# Binder Mutations Against an ING Histone-Binding Domain

The target is the inhibitor of growth protein N-terminal histone-binding domain-containing protein, from Protostomia.

Target sequence: MTTALYLEHYLDSLEHLPIELQRNFTLMRDLDARAQGLMKNIDKLADDFLRNVKNMGPEKRKDQMDNIQKLFNKAKEYGDDKVQLAIQTYELVDKHIRRLDSDLARFESEIQDKTNSRTQEDSASTKRSHFYKVFY

Starting binder, the first running best: DDDDDDDDDDAEELLELRKAAKKSNSSFSEEIDSAKKQVSKFLKILRKAKKVVKSADDLKDNEEFLKEIRKNFKKIQKAIKEIYEAVLK

Predicted starting complex, target first:
Amino acid sequence: MTTALYLEHYLDSLEHLPIELQRNFTLMRDLDARAQGLMKNIDKLADDFLRNVKNMGPEKRKDQMDNIQKLFNKAKEYGDDKVQLAIQTYELVDKHIRRLDSDLARFESEIQDKTNSRTQEDSASTKRSHFYKVFY
Amino acid sequence: DDDDDDDDDDAEELLELRKAAKKSNSSFSEEIDSAKKQVSKFLKILRKAKKVVKSADDLKDNEEFLKEIRKNFKKIQKAIKEIYEAVLK
């Protein structure tokens, strides 16, 4: 496959990746906003509790603490979901990098072969990088 | 009544709950915005490459585009890592 044809096919294969990445980051923002909203609610309920605790019977104190605990548990779920989505998004990009590195190694080998057969001048700026060569 | 004991225990429990909630749910809105900007820059690079690929048949030009795409993948990964580190803080 020529490098020009490869580049065109490769760019087509990436067509949906930016949209998927933006969707994942938007979902992370939504989860973050939901968690922050619960945190504000928890803070408000906590402040109300502390102002009124001396006027509350034991049953109301328990009910309020149970309610705050439920909100905390939900906020923790959103927090855990944020972390998992970030990990998954990182792995998605990493997969694409590994594929690109494999293909670049092949192209660097093909470019070297064509340069050696065509070129009369060789500016050889980075010979240290070992092109990955396919050995058969 | 047991006002003094119940009041102190409830207040301490509430304080510990608020600490745990804040630790678990640090906001990372700014880090998300930075990551979305990097993806937007990546998209612009892809669109440029699509326009140029039809007129650029030079093997070295195509390799340079692929390396630029790789750099932008790494920038996106770095932005995701910053999101992850902000959550763990």

Every structure and every better-or-worse verdict below is computed, not measured at the bench.

## 1. L66I + I80S + Y84G

Q: All three mutations sit in binder helix 2. Leu66 touches target Tyr6, Leu7, Tyr10, Leu100, Leu104 and Phe107; Ile80 touches Phe25, Ala86, Thr89 and Tyr90; Tyr84 touches Val83 and Ile87. Suppose all three were present. Would this candidate become a poorer predicted binder of the target?

A: Yes, a poorer one by prediction, so the running best stays. Ile66 keeps only Leu7, Leu100 and Leu104, Ser80 keeps Thr89 and Tyr90, and Gly84 has little contact left. Lost greasy surface probably hurts, though the trio cannot be separated.

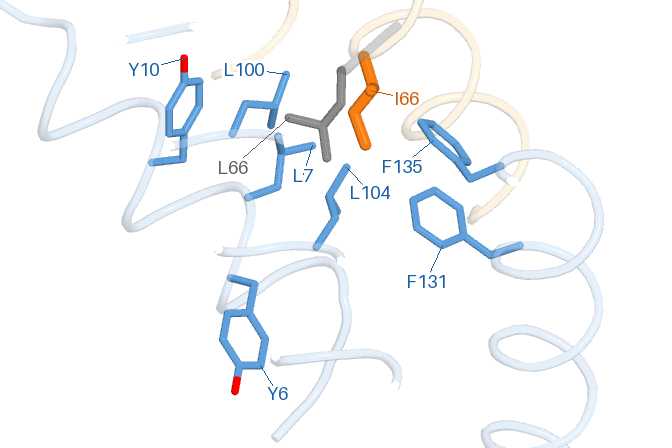
Close-up of L66I near target Tyr6, Leu7, Tyr10, Leu100 and Leu104, with the old side chain gray, the new one orange and target residues blue. Dashes in these pictures mark polar contacts in a single prediction; the description keeps to bonds found in a majority of the models.

## 2. A35F

Q: Ala35, in binder helix 1, rests against target Phe25. True or false: A35F would cost the binder some of its predicted binding to the target.

A: True; a large loss is predicted, and the running best is unchanged. Phe35 reaches more of the target, namely Leu21, Phe25, Met28 and Thr89, yet the candidate falls far behind. A likely reading is that a big aromatic ring is too bulky for a place that suits a small residue.

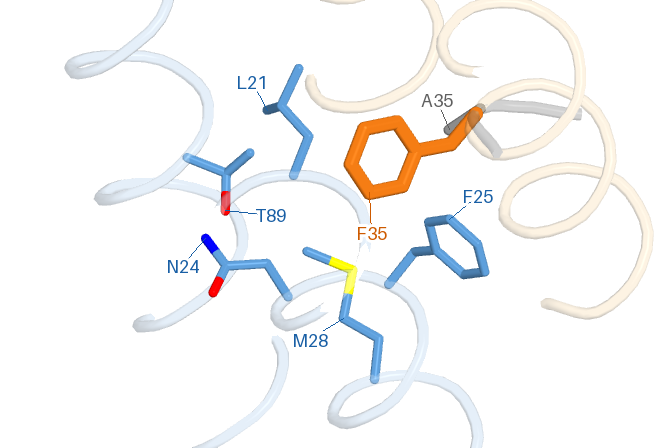
Close-up of A35F with target Leu21, Asn24, Phe25, Met28 and Thr89.

## 3. V87A

Q: Val87, near the end of binder helix 2, touches target Val83. Does the V87A candidate weaken or strengthen the predicted association of the binder with the target?

A: Strengthens it, by prediction. V87A is carried forward in the new running best. Ala87 now meets target Lys82, while the neighboring binder Leu88 takes up contact with Val83. These small shifts do not clearly explain the gain.

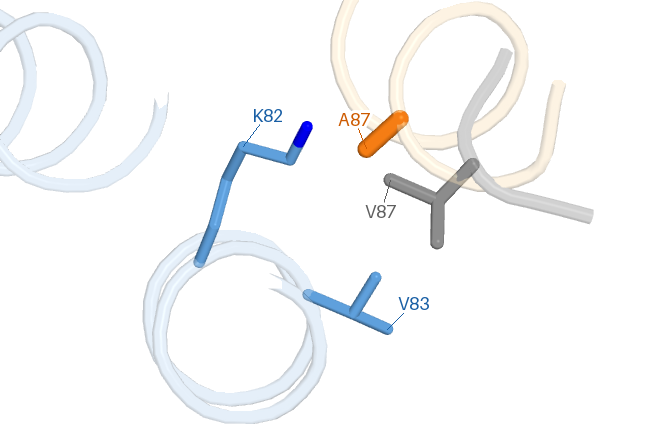
Close-up of V87A with target Lys82 and Val83.

## 4. I80W

Q: In the running best, helix 2 Ile80 touches target Phe25, Thr89 and Tyr90. Suppose I80W were present. Would this candidate become a poorer predicted binder of the target?

A: Yes, a far poorer one by prediction, and the mutation is dropped. Trp80 touches Phe25, Met28, Ala86 and Thr89 but loses Tyr90, and binder Lys36 loses its contacts with Gln22. The much larger side chain probably fits this greasy site badly.

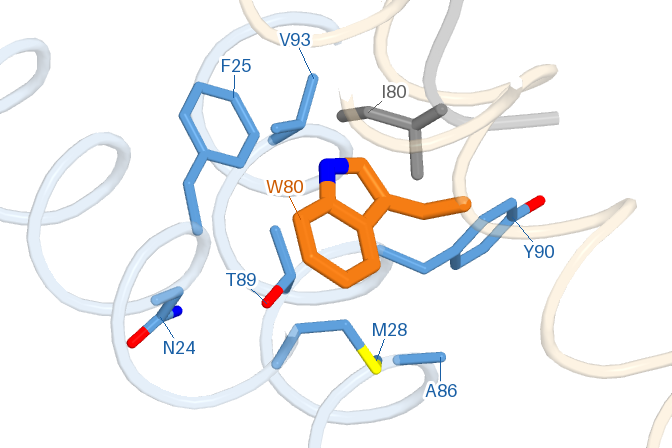
Close-up of I80W with target Phe25, Met28, Ala86, Thr89 and Tyr90 among the residues drawn.

## 5. E13K + R18M + I45V

Q: These mutations are all in binder helix 1. Arg18 forms a salt bridge with target Asp43; Glu13 and Ile45 have no lasting contact with the target. True or false: E13K + R18M + I45V would cost the binder some of its predicted binding to the target.

A: False; predicted binding is retained at about the same level, and the running best stands. Lys13 touches Met65, and Met18 rests on Ile42, Asp43 and Ala46. Greasy contact at position 18 may make up for the lost charge pair, but the three mutations are tested only together.

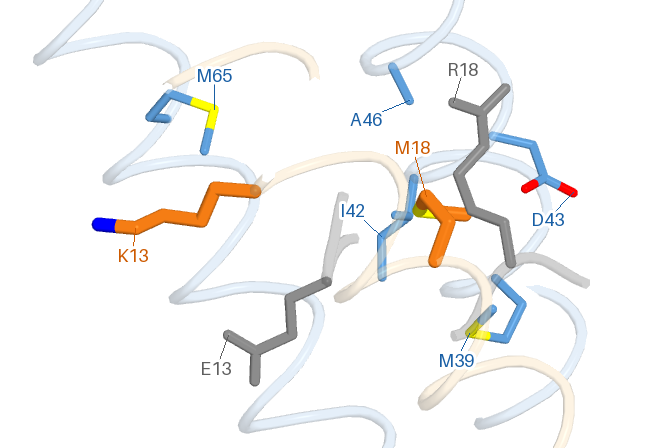
Close-up of R18M and E13K, the old binder laid onto the new pose, with target Met39, Ile42, Asp43, Ala46 and Met65.

## 6. A21K + N62S + I69L

Q: Ala21, in binder helix 1, has no lasting target contact. In helix 2, Asn62 touches target Leu7, and Ile69 lightly meets Tyr10, Leu11, Leu14 and Leu100. Does the A21K + N62S + I69L candidate weaken or strengthen the predicted association of the binder with the target?

A: Strengthens it, by prediction. All three mutations join V87A in the new running best. Lys21 lies along target Met39, Ser62 moves to Phe107, and Leu69 keeps a light touch on Leu11, Leu14 and Leu100. The gain belongs to the set; nothing here shows which member earns it.

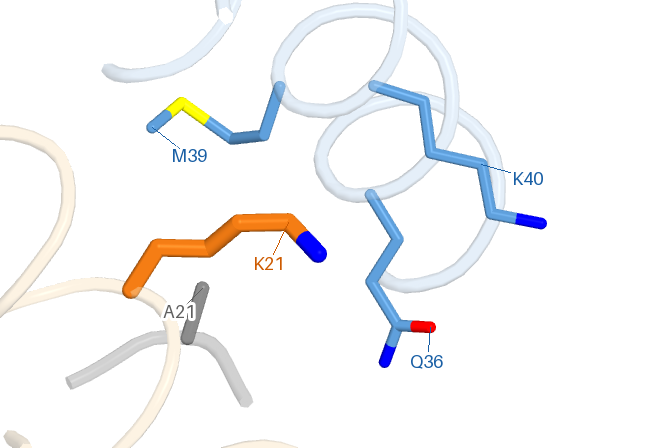
Close-up of A21K with target Gln36, Met39 and Lys40.

## 7. V39F

Q: Val39, in binder helix 1, touches target Pro18, Leu21, Gln22 and Phe25. Suppose V39F were present. Would this candidate become a poorer predicted binder of the target?

A: Yes, a poorer one by prediction; Val39 stays. Phe39 touches the same four residues, so the extra size brings no new partner. Nearby, binder Ile32 loses Phe25 and Lys36 loses its contacts with Gln22, which suggests that the larger ring disturbs its surroundings.

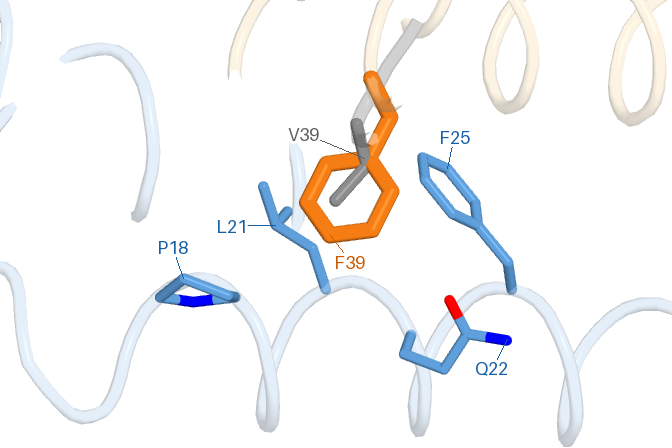
Close-up of V39F with target Pro18, Leu21, Gln22 and Phe25.

## 8. L17Q + I76L + E82N

Q: Leu17, in binder helix 1, touches target Phe72. In helix 2, Ile76 touches Leu21, and Glu82 has no lasting target contact. True or false: L17Q + I76L + E82N would cost the binder some of its predicted binding to the target.

A: False; predicted binding is retained, with no real change, and the running best is kept. Gln17 lets go of Phe72, Leu76 still meets Leu21, and Asn82 remains without a partner. The Phe72 contact seems dispensable, at least in this company.

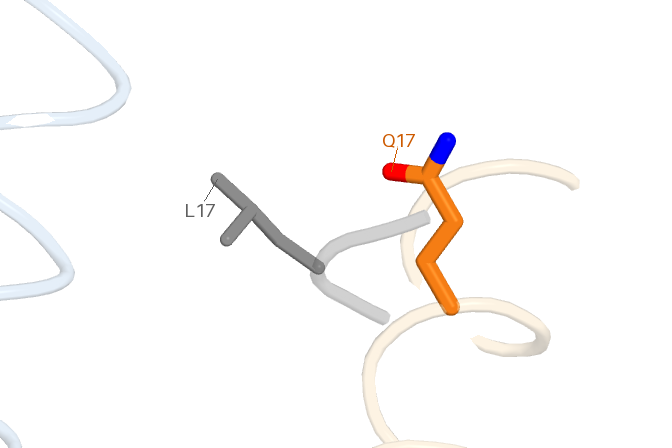
Close-up of L17Q, the old binder laid onto the new pose, with no target residue near enough to be drawn.

## 9. K22R

Q: Lys22, in binder helix 1, has no lasting contact with the target. Does the K22R candidate weaken or strengthen the predicted association of the binder with the target?

A: Weakens it, by prediction, so Lys22 remains. Arg22 only grazes target Asp43. Both side chains are positively charged, and the contacts do not explain the drop.

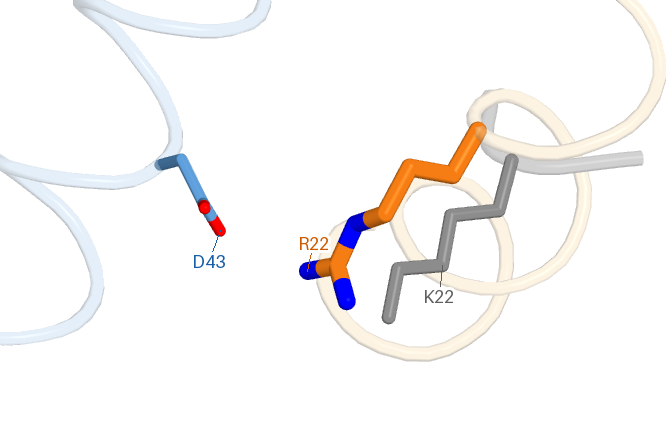
Close-up of K22R, the old binder laid onto the new pose, with target Asp43.

## 10. A11E + R18Q + V39F

Q: All three mutations are in binder helix 1. Ala11 lightly meets target Leu50, Arg18 forms salt bridges with Asp43 and Asp47, and Val39 touches Pro18, Leu21, Gln22 and Phe25. Suppose all three were present. Would this candidate become a poorer predicted binder of the target?

A: Yes, a poorer one by prediction, and none is carried forward. Glu11 and Gln18 have no lasting target contact, while Phe39 keeps only Pro18 and Leu21. V39F is also predicted to do harm alone, so it is a reasonable suspect, but this candidate does not isolate it.

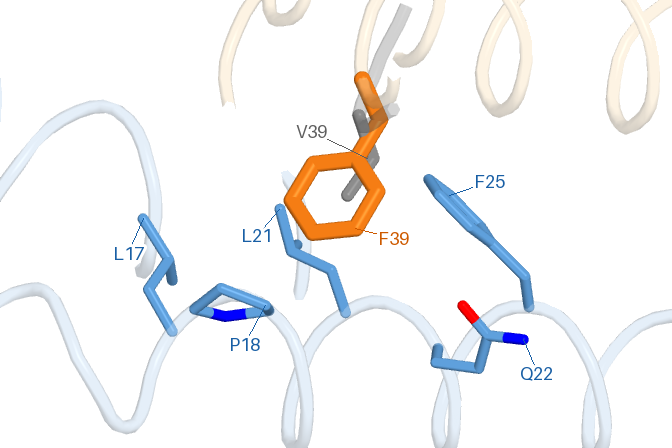
Close-up of V39F, here alongside A11E and R18Q, with target Leu17, Pro18, Leu21, Gln22 and Phe25.

## 11. I76L

Q: Ile76, in binder helix 2, touches target Leu21. True or false: I76L would cost the binder some of its predicted binding to the target.

A: False; predicted binding is retained at about the same level, and the running best stays put. Leu76 still meets Leu21. The two side chains are similar in size and equally greasy, which probably makes them interchangeable here.

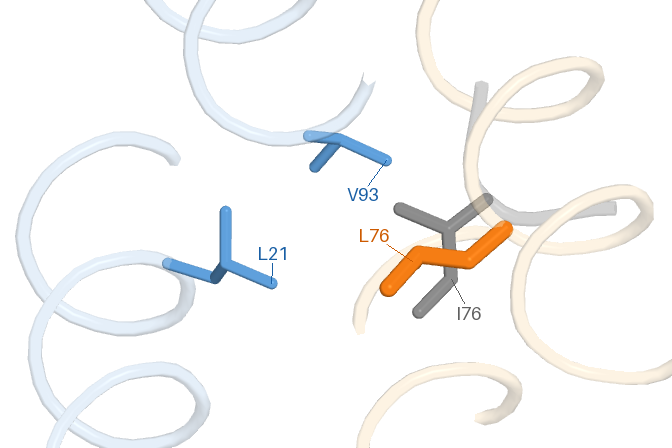
Close-up of I76L with target Leu21 and Val93.

## 12. Q77E

Q: Gln77, in binder helix 2, touches target Tyr90 and Ile97 and hydrogen-bonds to Asp94. Does the Q77E candidate weaken or strengthen the predicted association of the binder with the target?

A: Does neither, by prediction; the running best is unchanged. Glu77 keeps Tyr90 and Ile97 and now hydrogen-bonds to Tyr90, but its negative charge sits close to that of Asp94. The new bond may offset that repulsion.

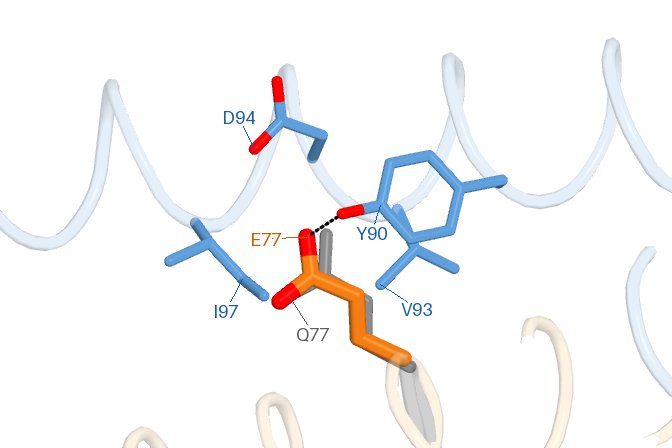
Close-up of Q77E with target Tyr90, Val93, Asp94 and Ile97.

## 13. R18K

Q: Arg18, in binder helix 1, forms salt bridges with target Asp43 and Asp47. Suppose R18K were present. Would this candidate become a poorer predicted binder of the target?

A: No, about as good as before by prediction, and Arg18 is kept. Lys18 has no lasting target contact, and the binder's Asp7 also loses its salt bridge with Arg61. These charge pairs at the surface apparently add little to the predicted result.

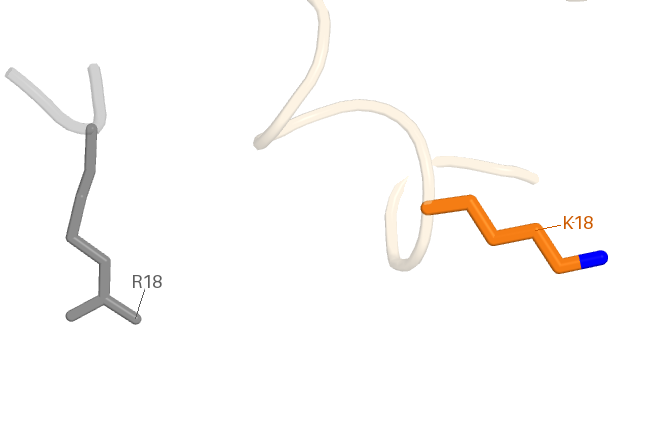
Close-up of R18K, the old binder laid onto the new pose, with no target residue near enough to be drawn.

## 14. A11E + L17Q + R18Q

Q: In binder helix 1, Ala11 lightly meets target Leu50, Leu17 touches Phe72, and Arg18 pairs with Asp43 and Asp47. True or false: A11E + L17Q + R18Q would cost the binder some of its predicted binding to the target.

A: False; predicted binding is retained, with little change, and the running best stands. None of the three new side chains holds a lasting target contact. This edge of the interface seems to tolerate polar replacements.

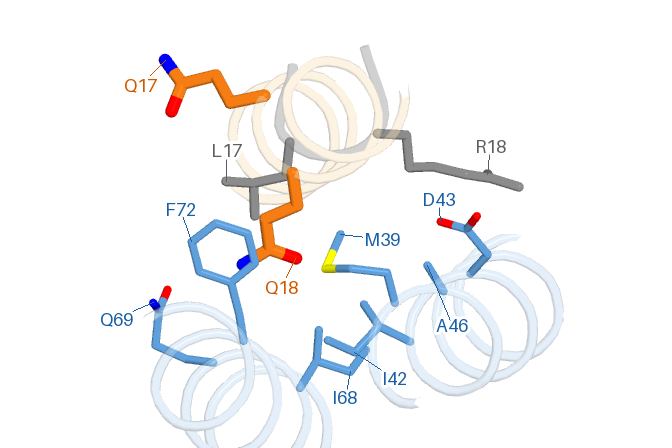
Close-up of R18Q and L17Q with target Met39, Ile42, Asp43, Ala46, Ile68, Gln69 and Phe72.

## 15. K36E + V39F + F73L

Q: In helix 1, the binder's Lys36 touches target Gln22, Phe25 and Thr26, hydrogen-bonds to Thr26, bonds to Gln22 through its backbone, and sits near like-charged Arg29. Val39 touches Pro18, Leu21, Gln22 and Phe25. In helix 2, Phe73 touches Leu14, Leu17, Val93, His96, Ile97 and Leu100. Does the K36E + V39F + F73L candidate weaken or strengthen the predicted association of the binder with the target?

A: Weakens it, by prediction; all three are set aside. Glu36 gains a salt bridge with Arg29 and Phe39 keeps its four partners, but Leu73 retains only Val93 and Ile97. The smaller side chain at 73 may contribute to the loss, as may V39F.

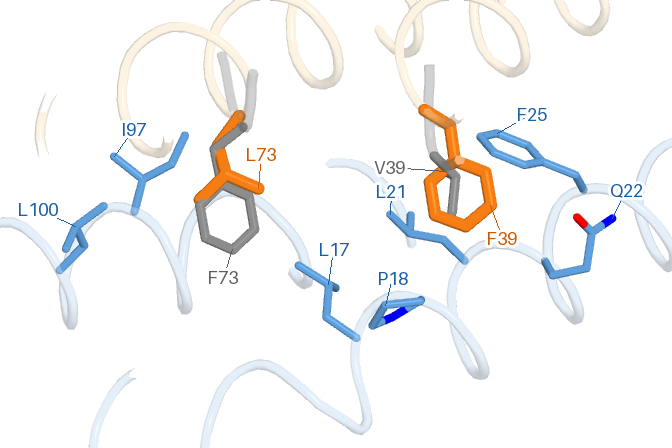
Close-up of F73L and V39F with target Leu17, Pro18, Leu21, Gln22, Phe25, Ile97 and Leu100.

## 16. E63A

Q: Glu63, in binder helix 2, lies against target Glu108, so two negative charges are close. Suppose E63A were present. Would this candidate become a poorer predicted binder of the target?

A: No, about as good as before by prediction, and Glu63 stays. Ala63 makes only light contact with Leu104, Phe107, Glu108 and Ile111. Removing the like charge probably relieves some repulsion, but with no visible benefit overall.

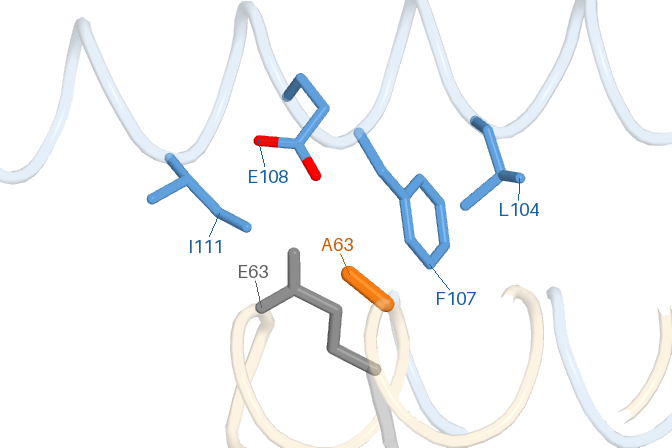
Close-up of E63A with target Leu104, Phe107, Glu108 and Ile111.

## 17. E13D

Q: Glu13, in binder helix 1, touches target Met65. True or false: E13D would cost the binder some of its predicted binding to the target.

A: False; predicted binding is retained at about the same level, and the running best is unchanged. Asp13 is shorter and has no lasting target contact, so the touch on Met65 seems to matter little.

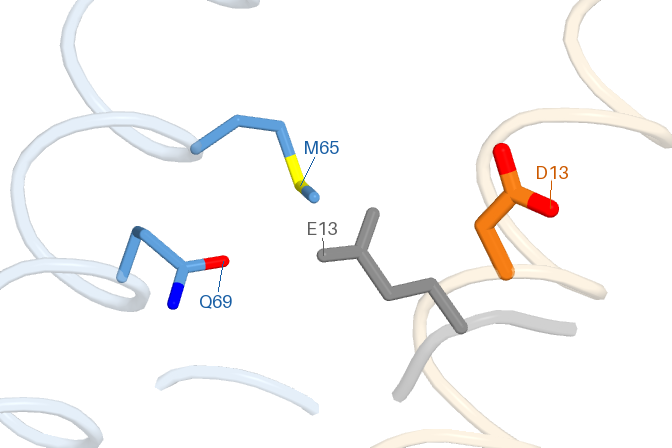
Close-up of E13D with target Met65 and Gln69.

## 18. D3R + A35L + L46Y

Q: All three mutations are in binder helix 1. Asp3 lightly meets target Arg61, Ala35 touches Phe25, and Leu46 touches Leu11 and Leu14. Does the D3R + A35L + L46Y candidate weaken or strengthen the predicted association of the binder with the target?

A: Weakens it, by prediction, and the running best holds. Arg3 now places a positive charge near Arg61, Leu35 still meets Phe25, and Tyr46 adds a hydrogen bond to the backbone of Leu11. Extra bulk at 35 may again be unwelcome, but the three are not separated.

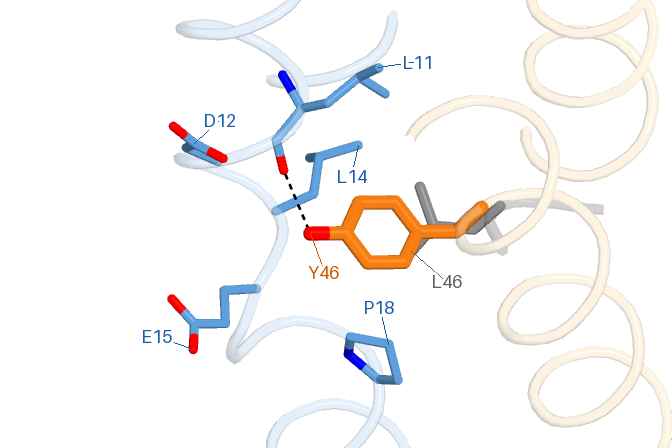
Close-up of L46Y with target Leu11, Asp12, Leu14, Glu15 and Pro18.

## The best design overall

The overall best is the starting binder with A21K + N62S + I69L + V87A, predicted to be far better than the start.

Final sequence: DDDDDDDDDDAEELLELRKAKKKSNSSFSEEIDSAKKQVSKFLKILRKAKKVVKSADDLKDSEEFLKELRKNFKKIQKAIKEIYEAALK

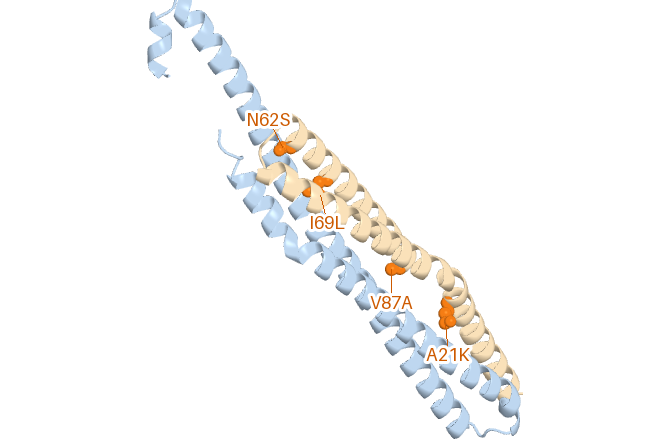
The whole final complex, target pale blue and binder pale orange, with the side chains that differ from the start as orange spheres.

## What this target wants from a binder

The predictions favor two helices that offer a greasy face of well-fitted size. In helix 1, Ala35, Val39, Phe42, Leu43 and Leu46 line up against target Leu11, Leu14, Pro18, Leu21 and Phe25. Position 35 favors small Ala: Phe is far worse, and Leu appears only in a losing set. Position 39 favors Val, since Phe loses alone and in both combinations.

In helix 2, Leu66, Phe73 and Ile80 cover much of the greasy surface. Position 80 favors Ile: Trp is far worse, and Ser loses in company. Keeping Leu66 and Phe73 is sensible, though their replacements are never tested alone. Position 76 accepts Ile or Leu, and position 87 favors Ala over Val.

The polar rim is more forgiving. Positions 13, 18, 63 and 77 all accept changes with little predicted effect, even where a salt bridge disappears. Position 22 is an exception: Lys is favored over Arg, for reasons the contacts do not show. Lys21, Ser62 and Leu69 are best kept as a set, because their separate effects are unknown.

Above all, the predictions advise against oversized aromatic rings at 35, 39 and 80. More contacts do not guarantee a better predicted binder; fit appears to matter more.